Client: A tyrosine on a loop stands out in my target, the DNA-binding domain-containing protein of the methylated-DNA-[protein]-cysteine S-methyltransferase family from Katanobacteria.

Target: MIKKKVLKIVQMIPYGKVASYGQVALMAGIPRGARMVGQILRNTEEDILAGMDDLPWWRVINNAGRISIKGTKYHTPLMQKEKLAAEGIEVKDDLTFDIEKYRFRPSPDQLGKMGLDDKFIDLMVEKFFI

Starting nanobody: QVQLVESGGGLVQPGRSLRLSCAASGYTLSSSSSAWYRQAPGKQRELVASITIFDFTDYADSVKGRFTISRDNGKNTVYLQMNSLKPEDTAVYYCNVGNGGYWGQGTQVTVSS

Predicted starting complex, target first:
Amino acid sequence: MIKKKVLKIVQMIPYGKVASYGQVALMAGIPRGARMVGQILRNTEEDILAGMDDLPWWRVINNAGRISIKGTKYHTPLMQKEKLAAEGIEVKDDLTFDIEKYRFRPSPDQLGKMGLDDKFIDLMVEKFFI
Amino acid sequence: QVQLVESGGGLVQPGRSLRLSCAASGYTLSSSSSAWYRQAPGKQRELVASITIFDFTDYADSVKGRFTISRDNGKNTVYLQMNSLKPEDTAVYYCNVGNGGYWGQGTQVTVSS
Repeated sequence: MIKKKVLKIVQMIPYGKVASYGQVALMAGIPRGARMVGQILRNTEEDILAGMDDLPWWRVINNAGRISIKGTKYHTPLMQKEKLAAEGIEVKDDLTFDIEKYRFRPSPDQLGKMGLDDKFIDLMVEKFFI
Repeated sequence: QVQLVESGGGLVQPGRSLRLSCAASGYTLSSSSSAWYRQAPGKQRELVASITIFDFTDYADSVKGRFTISRDNGKNTVYLQMNSLKPEDTAVYYCNVGNGGYWGQGTQVTVSS
């Protein structure tokens, strides 16, 4: 299922690193699926609150390096900023940061171990300068 | 109930080695990323090393080449091998598991001649 793949990819983003919605989509095998990733994370918010404390939702950001979530009772822009700051990511008061400084850039070998097939590995490298 | 117990800290001379352990109970370490942080007196807690479920590792520049994070899933334990210790490595070291959800109590490392 696409949802399970997306959530598994998000779980793999390391401490102190971030991935854009487009990166997560491509790592899940969904080229041009950034909007779908955003919908999946928004739609699983209740499940996350109910006992998925180890899903690092705050590590997924738009490709411009801007905290752009509208926020809910439990997942707010300020909470995302605070969680990123705890991992050493300095988010400015305008909710932006230099995403390229913290972008998760797994090697082609690491992408293969995450289950991304060769054609998507090449695309990931080309698009995000891994 | 999640419990993390750090051990292996102590007082050592510069250039020596220590191995920190963080044994987990109530949480399966292979299911998420784990990390080591440290906090020196008067300083902010800083990320030192991390390891993902696929054994991808990352290190702070100040420890790269000297420290190695590892995990033994059979013992449900994450380790930090600290070689070539320097006085500036003096700090309380904390393990953190579950992508930031659970913290250990900390173990003191003091590097002094």

Consultant: That is target Tyr15, surrounded by binder Ser33, Ala35, Tyr37, Leu47, Ser50 and Asn96. Numbering is sequential along each chain, not by an antibody scheme. All structures and binding outcomes here are computed, not measured.

Client: Which binds more strongly, the D58N mutant or the starting design?

Consultant: The mutant, by a wide predicted margin, so it becomes the running best. In CDR2, Asp58 forms a salt bridge with target Lys17. Asn58 instead rests against target Pro14 and Lys17 and hydrogen-bonds to the Tyr15 backbone, as binder Ser50 now does too. The amide's ability to donate a hydrogen bond may outweigh the lost charge.

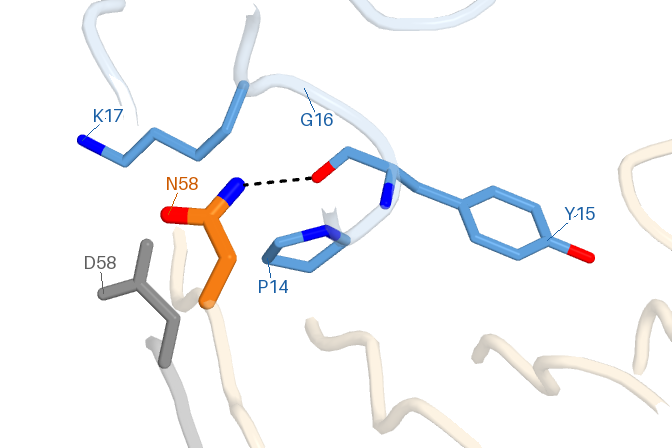
D58N is shown with the old side chain gray, the new one orange, and target Pro14, Tyr15, Gly16 and Lys17 blue. Here and below, any dashes link polar atoms that lie close in one sampled model; some don't hold up in repeat predictions, and the text doesn't count them.

Client: Is binding stronger or weaker with N58P?

Consultant: Much weaker, the prediction says, with no reliable pose. Proline cannot donate asparagine's hydrogen bond to target Tyr15 and may also distort the binder's backbone.

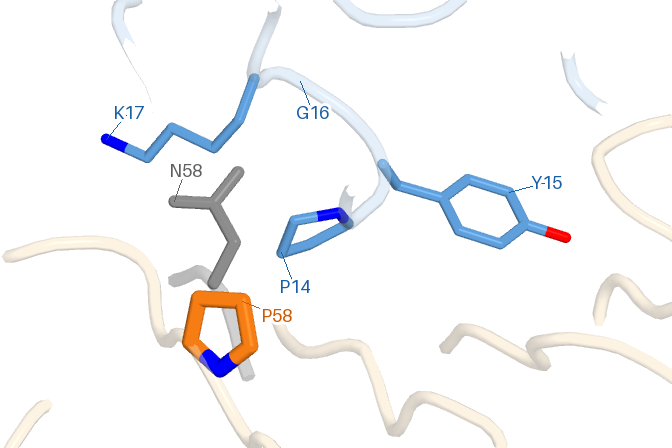
N58P appears beside target Pro14, Tyr15 and Lys17.

Client: Does V97M retain less affinity than the running best?

Consultant: No, it is predicted to hold more, and the change is kept. Both valine and methionine at this CDR3 position only graze target Tyr15, so the contacts don't explain the gain.

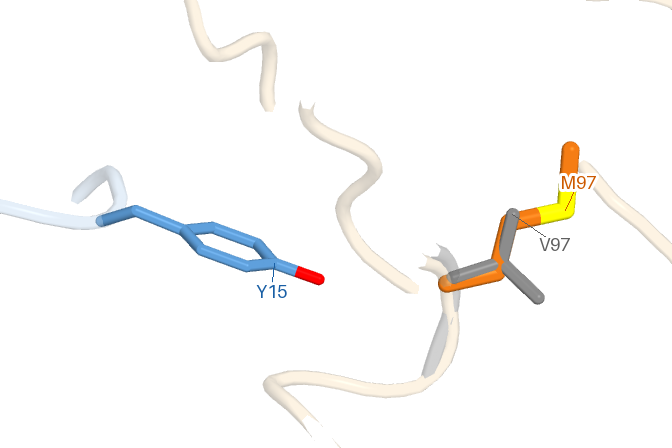
V97M is shown with target Tyr15.

Client: What is your best estimate for G100L?

Consultant: It greatly weakens binding, by this estimate. Gly100 in CDR3 makes a backbone hydrogen bond to target Tyr15. The mutant cannot be placed with confidence, leaving the cause unclear.

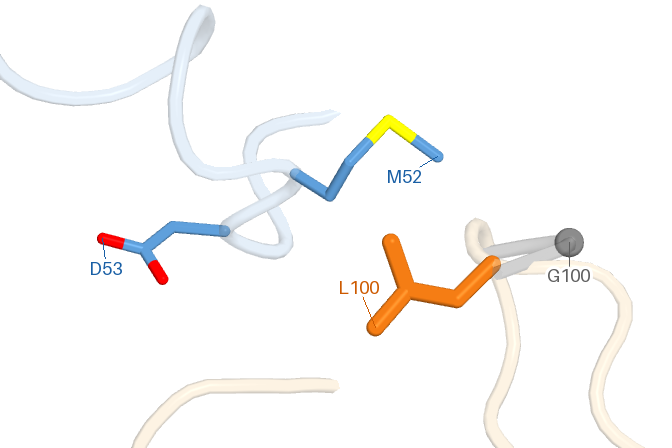
G100L appears with target Met52 and Asp53.

Client: How does I53K rank against the running best?

Consultant: It appears stronger in the model and carries forward. Ile53 in CDR2 has no consistent contact by now, while lysine brushes target Gln11 and Asp54. Attraction to that acidic residue is plausible, but such faint contacts don't establish it.

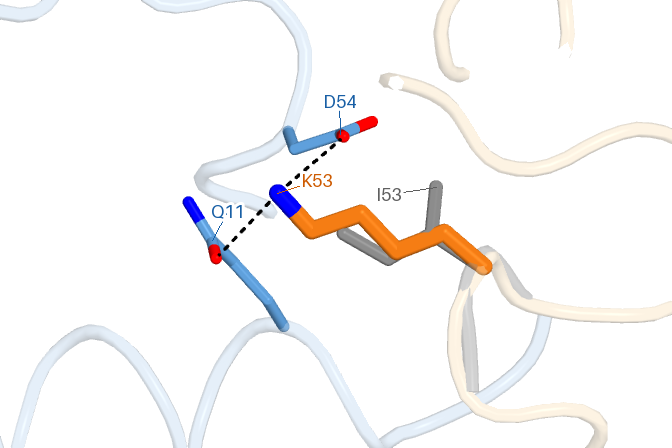
I53K is shown near target Gln11 and Asp54.

Client: Pick the word for N99F: stronger or weaker?

Consultant: Weaker, by a large computed margin. Asn99 in CDR3 hydrogen-bonds to target Arg59 and the Asp53 backbone. Phenylalanine lies against both, and against target Pro56 and Trp58, but loses those bonds. Broader packing apparently cannot replace them.

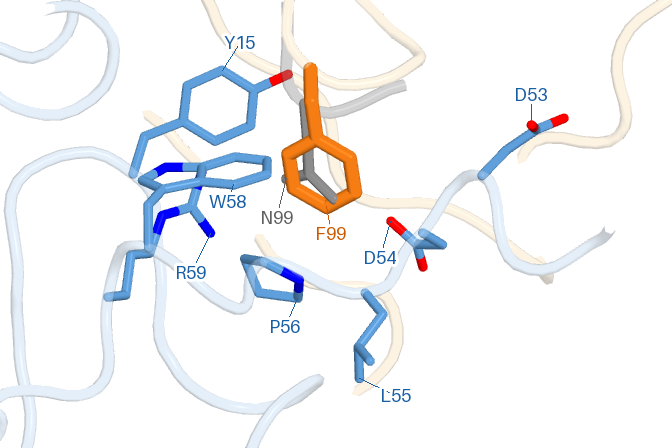
N99F appears among target Tyr15, Asp53, Pro56, Trp58 and Arg59.

Client: Does N58L leave less affinity?

Consultant: Yes, far less is predicted. Leucine still touches target Lys17 but loses Pro14 and the bond to the Tyr15 backbone. Binder Ser50 loses its bond there too. Similar size seems insufficient without the polar amide.

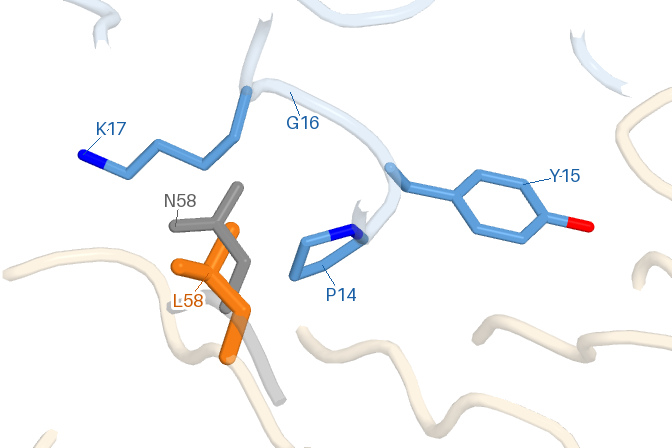
N58L is shown beside target Pro14, Tyr15 and Lys17.

Client: Would you expect F56L to strengthen, weaken or preserve binding?

Consultant: Weaken it, by this estimate. Phe56 in CDR2 covers target Met12, Phe104, Pro106, Gln110 and Met114. Leucine no longer reaches Pro106 or Met114, suggesting it is too small for this largely hydrophobic patch.

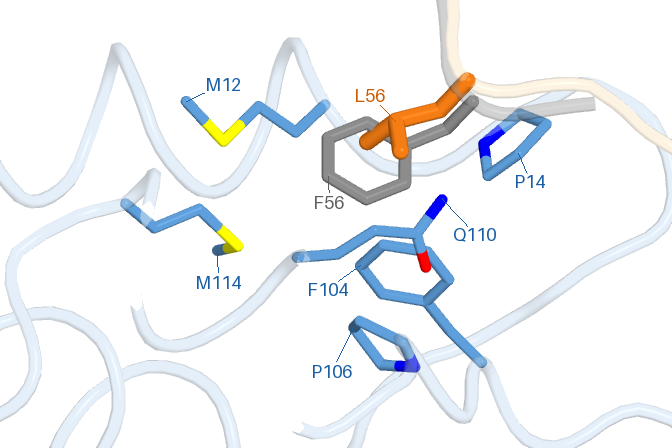
F56L appears with target Met12, Phe104, Pro106, Gln110 and Met114.

Client: Which binds more strongly, the running best with Lys53, or that design plus G100L?

Consultant: The mutant is predicted stronger, and Leu100 is kept. Glycine here only skims target Tyr15, whereas leucine nestles against Tyr15, Trp58, Lys83, Ala86 and Glu87, probably burying more nonpolar surface. Only I53K separates this from the earlier G100L mutant, so background may matter, though the contacts don't show how.

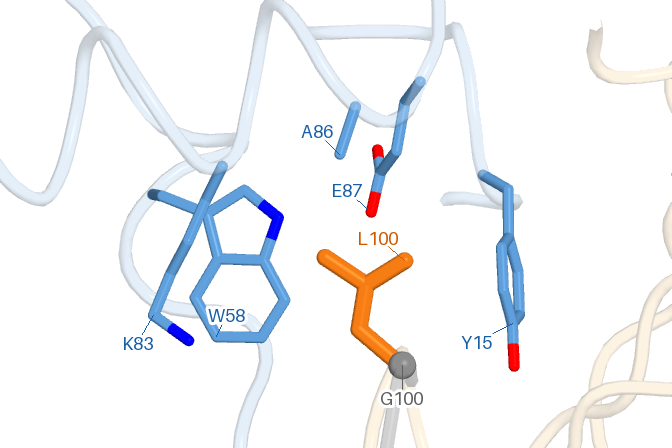
G100L is shown among target Tyr15, Trp58, Lys83, Ala86 and Glu87.

Client: Stronger or weaker with S50F?

Consultant: Far weaker in the prediction, and without a dependable pose. Ser50 in CDR2 sits against target Tyr15 and bonds to its backbone. Phenylalanine removes the hydroxyl and probably crowds that loop.

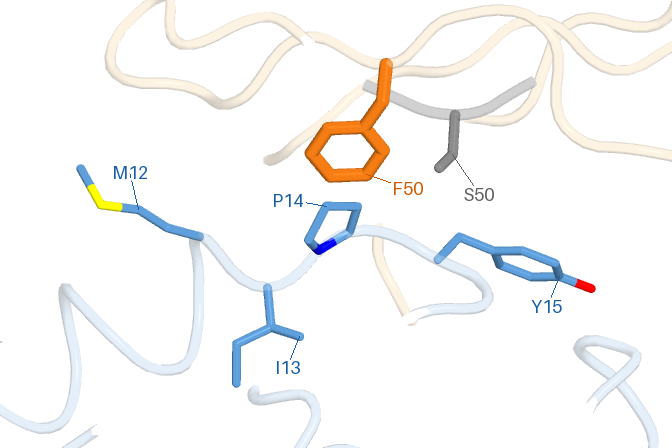
S50F appears beside target Met12, Ile13, Pro14 and Tyr15.

Client: Does the A35V mutant retain less affinity?

Consultant: Yes, much less, as modelled. Either side chain at this CDR1 position touches target Tyr15, and binder Tyr37 even gains a hydrogen bond to it. But binder Ser33 loses its packing on Tyr15, Ser32 its bond to target Asp54, and Phe54 its contact with target Met114. The added bulk may shift the whole fit.

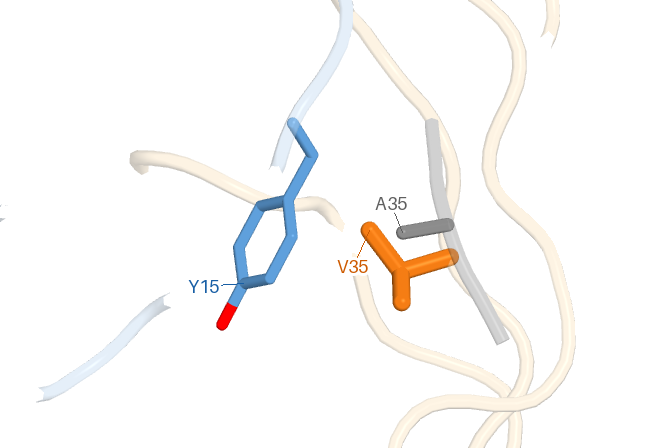
A35V is shown with target Tyr15.

Client: How do you expect F56N to affect binding?

Consultant: It should weaken it sharply, by this estimate, and no trustworthy pose emerges. The ring spans the target patch around Met12, Phe104 and Leu111, which a small polar amide presumably covers poorly.

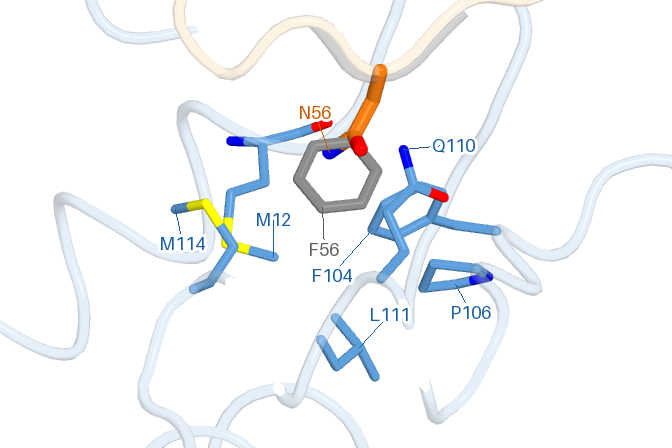
F56N is laid onto the earlier design's pose, with target Met12, Phe104, Leu111 and Met114.

Client: Rank K53S against the running best.

Consultant: The running best is predicted to bind far more strongly, and the mutant's placement is uncertain. Binder Lys53 only grazes target Gln11, so contacts don't explain the drop. Charge may help, since neutral isoleucine and serine both fare worse.

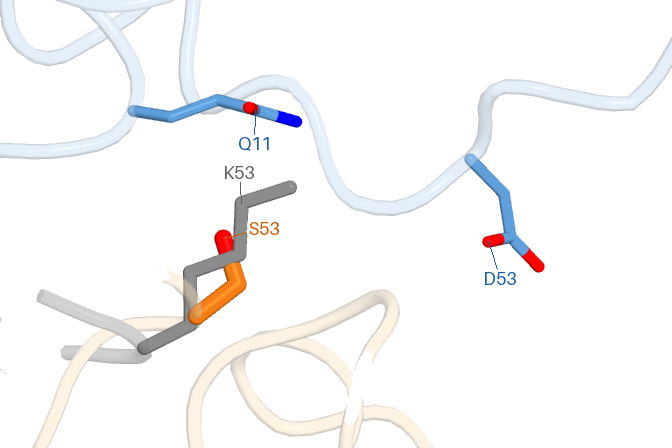
K53S appears near target Gln11 and Asp53.

Client: Which word fits T52R, stronger or weaker?

Consultant: Weaker, with a large predicted loss and no settled pose. Thr52 in CDR2 tucks against target Met12 and Pro14, where a long, charged arginine probably lacks room.

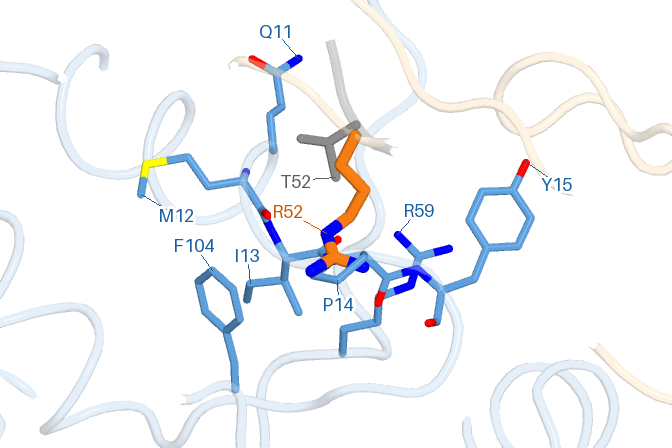
T52R is overlaid on the earlier design's pose, near target Met12, Pro14 and Tyr15.

Client: Does S31T cost any affinity?

Consultant: No, predicted affinity is about the same, and the running best stays. Ser31 in CDR1 scarcely reaches target Asp54 and threonine makes no lasting contact, so the position seems peripheral.

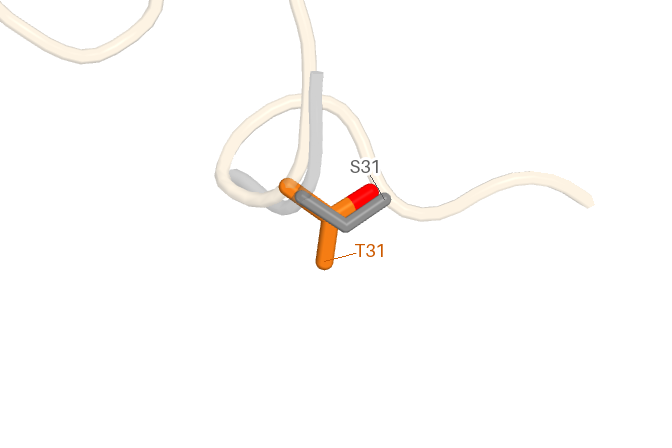
S31T is shown with no target residue close enough to draw.

Client: Does N58E strengthen, weaken or preserve binding?

Consultant: It weakens it, by this estimate. Glutamate stays against target Pro14 and Lys17, but neither it nor binder Ser50 bonds to the Tyr15 backbone. Like aspartate, leucine and proline, it lacks a side-chain hydrogen-bond donor, which likely explains the preference for asparagine.

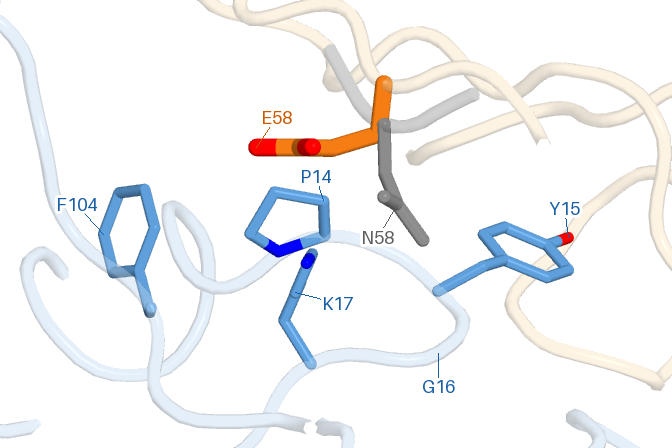
N58E appears with target Pro14, Tyr15, Lys17 and Phe104.

Client: Which binds more strongly, F54T or the running best?

Consultant: The running best, by a wide modelled margin. Phe54 in CDR2 lies across target Lys8, Gln11, Met12 and Met114. Threonine keeps only Met12, apparently lacking the breadth to span these helical residues.

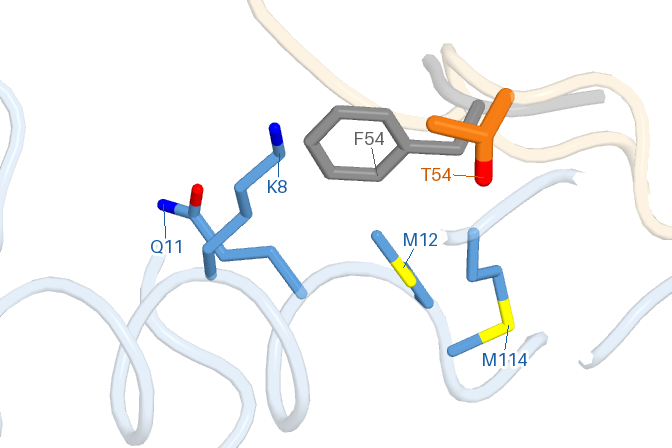
F54T is shown with target Lys8, Gln11, Met12 and Met114.

Client: Is the N99R mutant stronger or weaker?

Consultant: Much weaker, as predicted, with no convincing pose. Binder Asn99 now hydrogen-bonds to target Asp54 and Arg59 while touching Pro56 and Trp58. Arginine may be too long for those bonds and be repelled by Arg59.

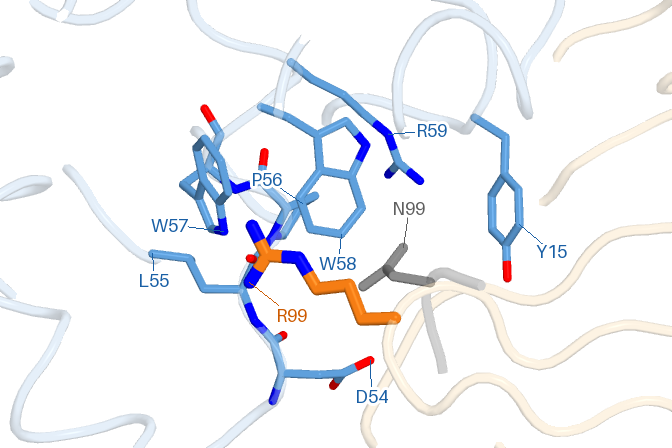
N99R is laid onto the earlier design's pose, among target Asp54, Pro56, Trp58 and Arg59.

Client: Which design is best overall?

Consultant: The one carrying D58N, V97M, I53K and G100L. It is predicted to bind far better than the start, with a confidently modelled interface.

Its sequence: QVQLVESGGGLVQPGRSLRLSCAASGYTLSSSSSAWYRQAPGKQRELVASITKFDFTNYADSVKGRFTISRDNGKNTVYLQMNSLKPEDTAVYYCNMGNLGYWGQGTQVTVSS

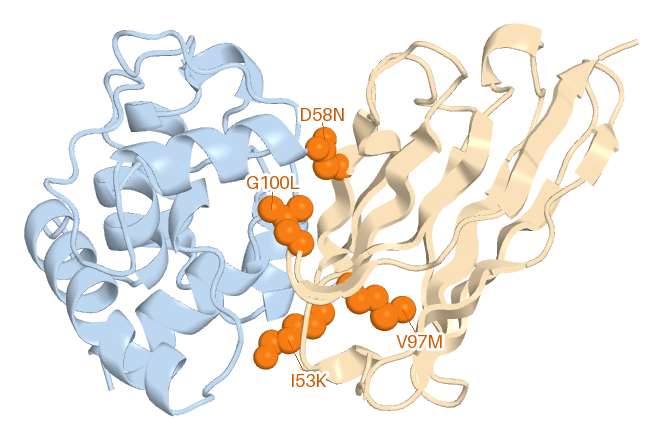
The final complex shows the target pale blue, the binder pale orange, and the side chains that differ from the start as orange spheres.

Client: What does this target want from a binder?

Consultant: The predictions favor a snug pocket for target Tyr15, with small binder residues Ala35 and Ser50 alongside Tyr37, Leu47 and Asn96. They favor binder Asn58 for bonding to that tyrosine's backbone, and Asn99 for bonding to target Asp54 and Arg59. The surface around target Met12 and Met114 suits the binder's broad Phe54 and Phe56 rings, with compact Thr52 nearby.

Binder Leu100 extends the packing, though it helps only in the design with Lys53. Both Lys53 and Met97 are favored without a clear explanation from contacts. The predictions argue against adding bulk at binder positions 35, 50 and 52, shrinking the rings at 54 and 56, or giving up the amides at 58 and 99.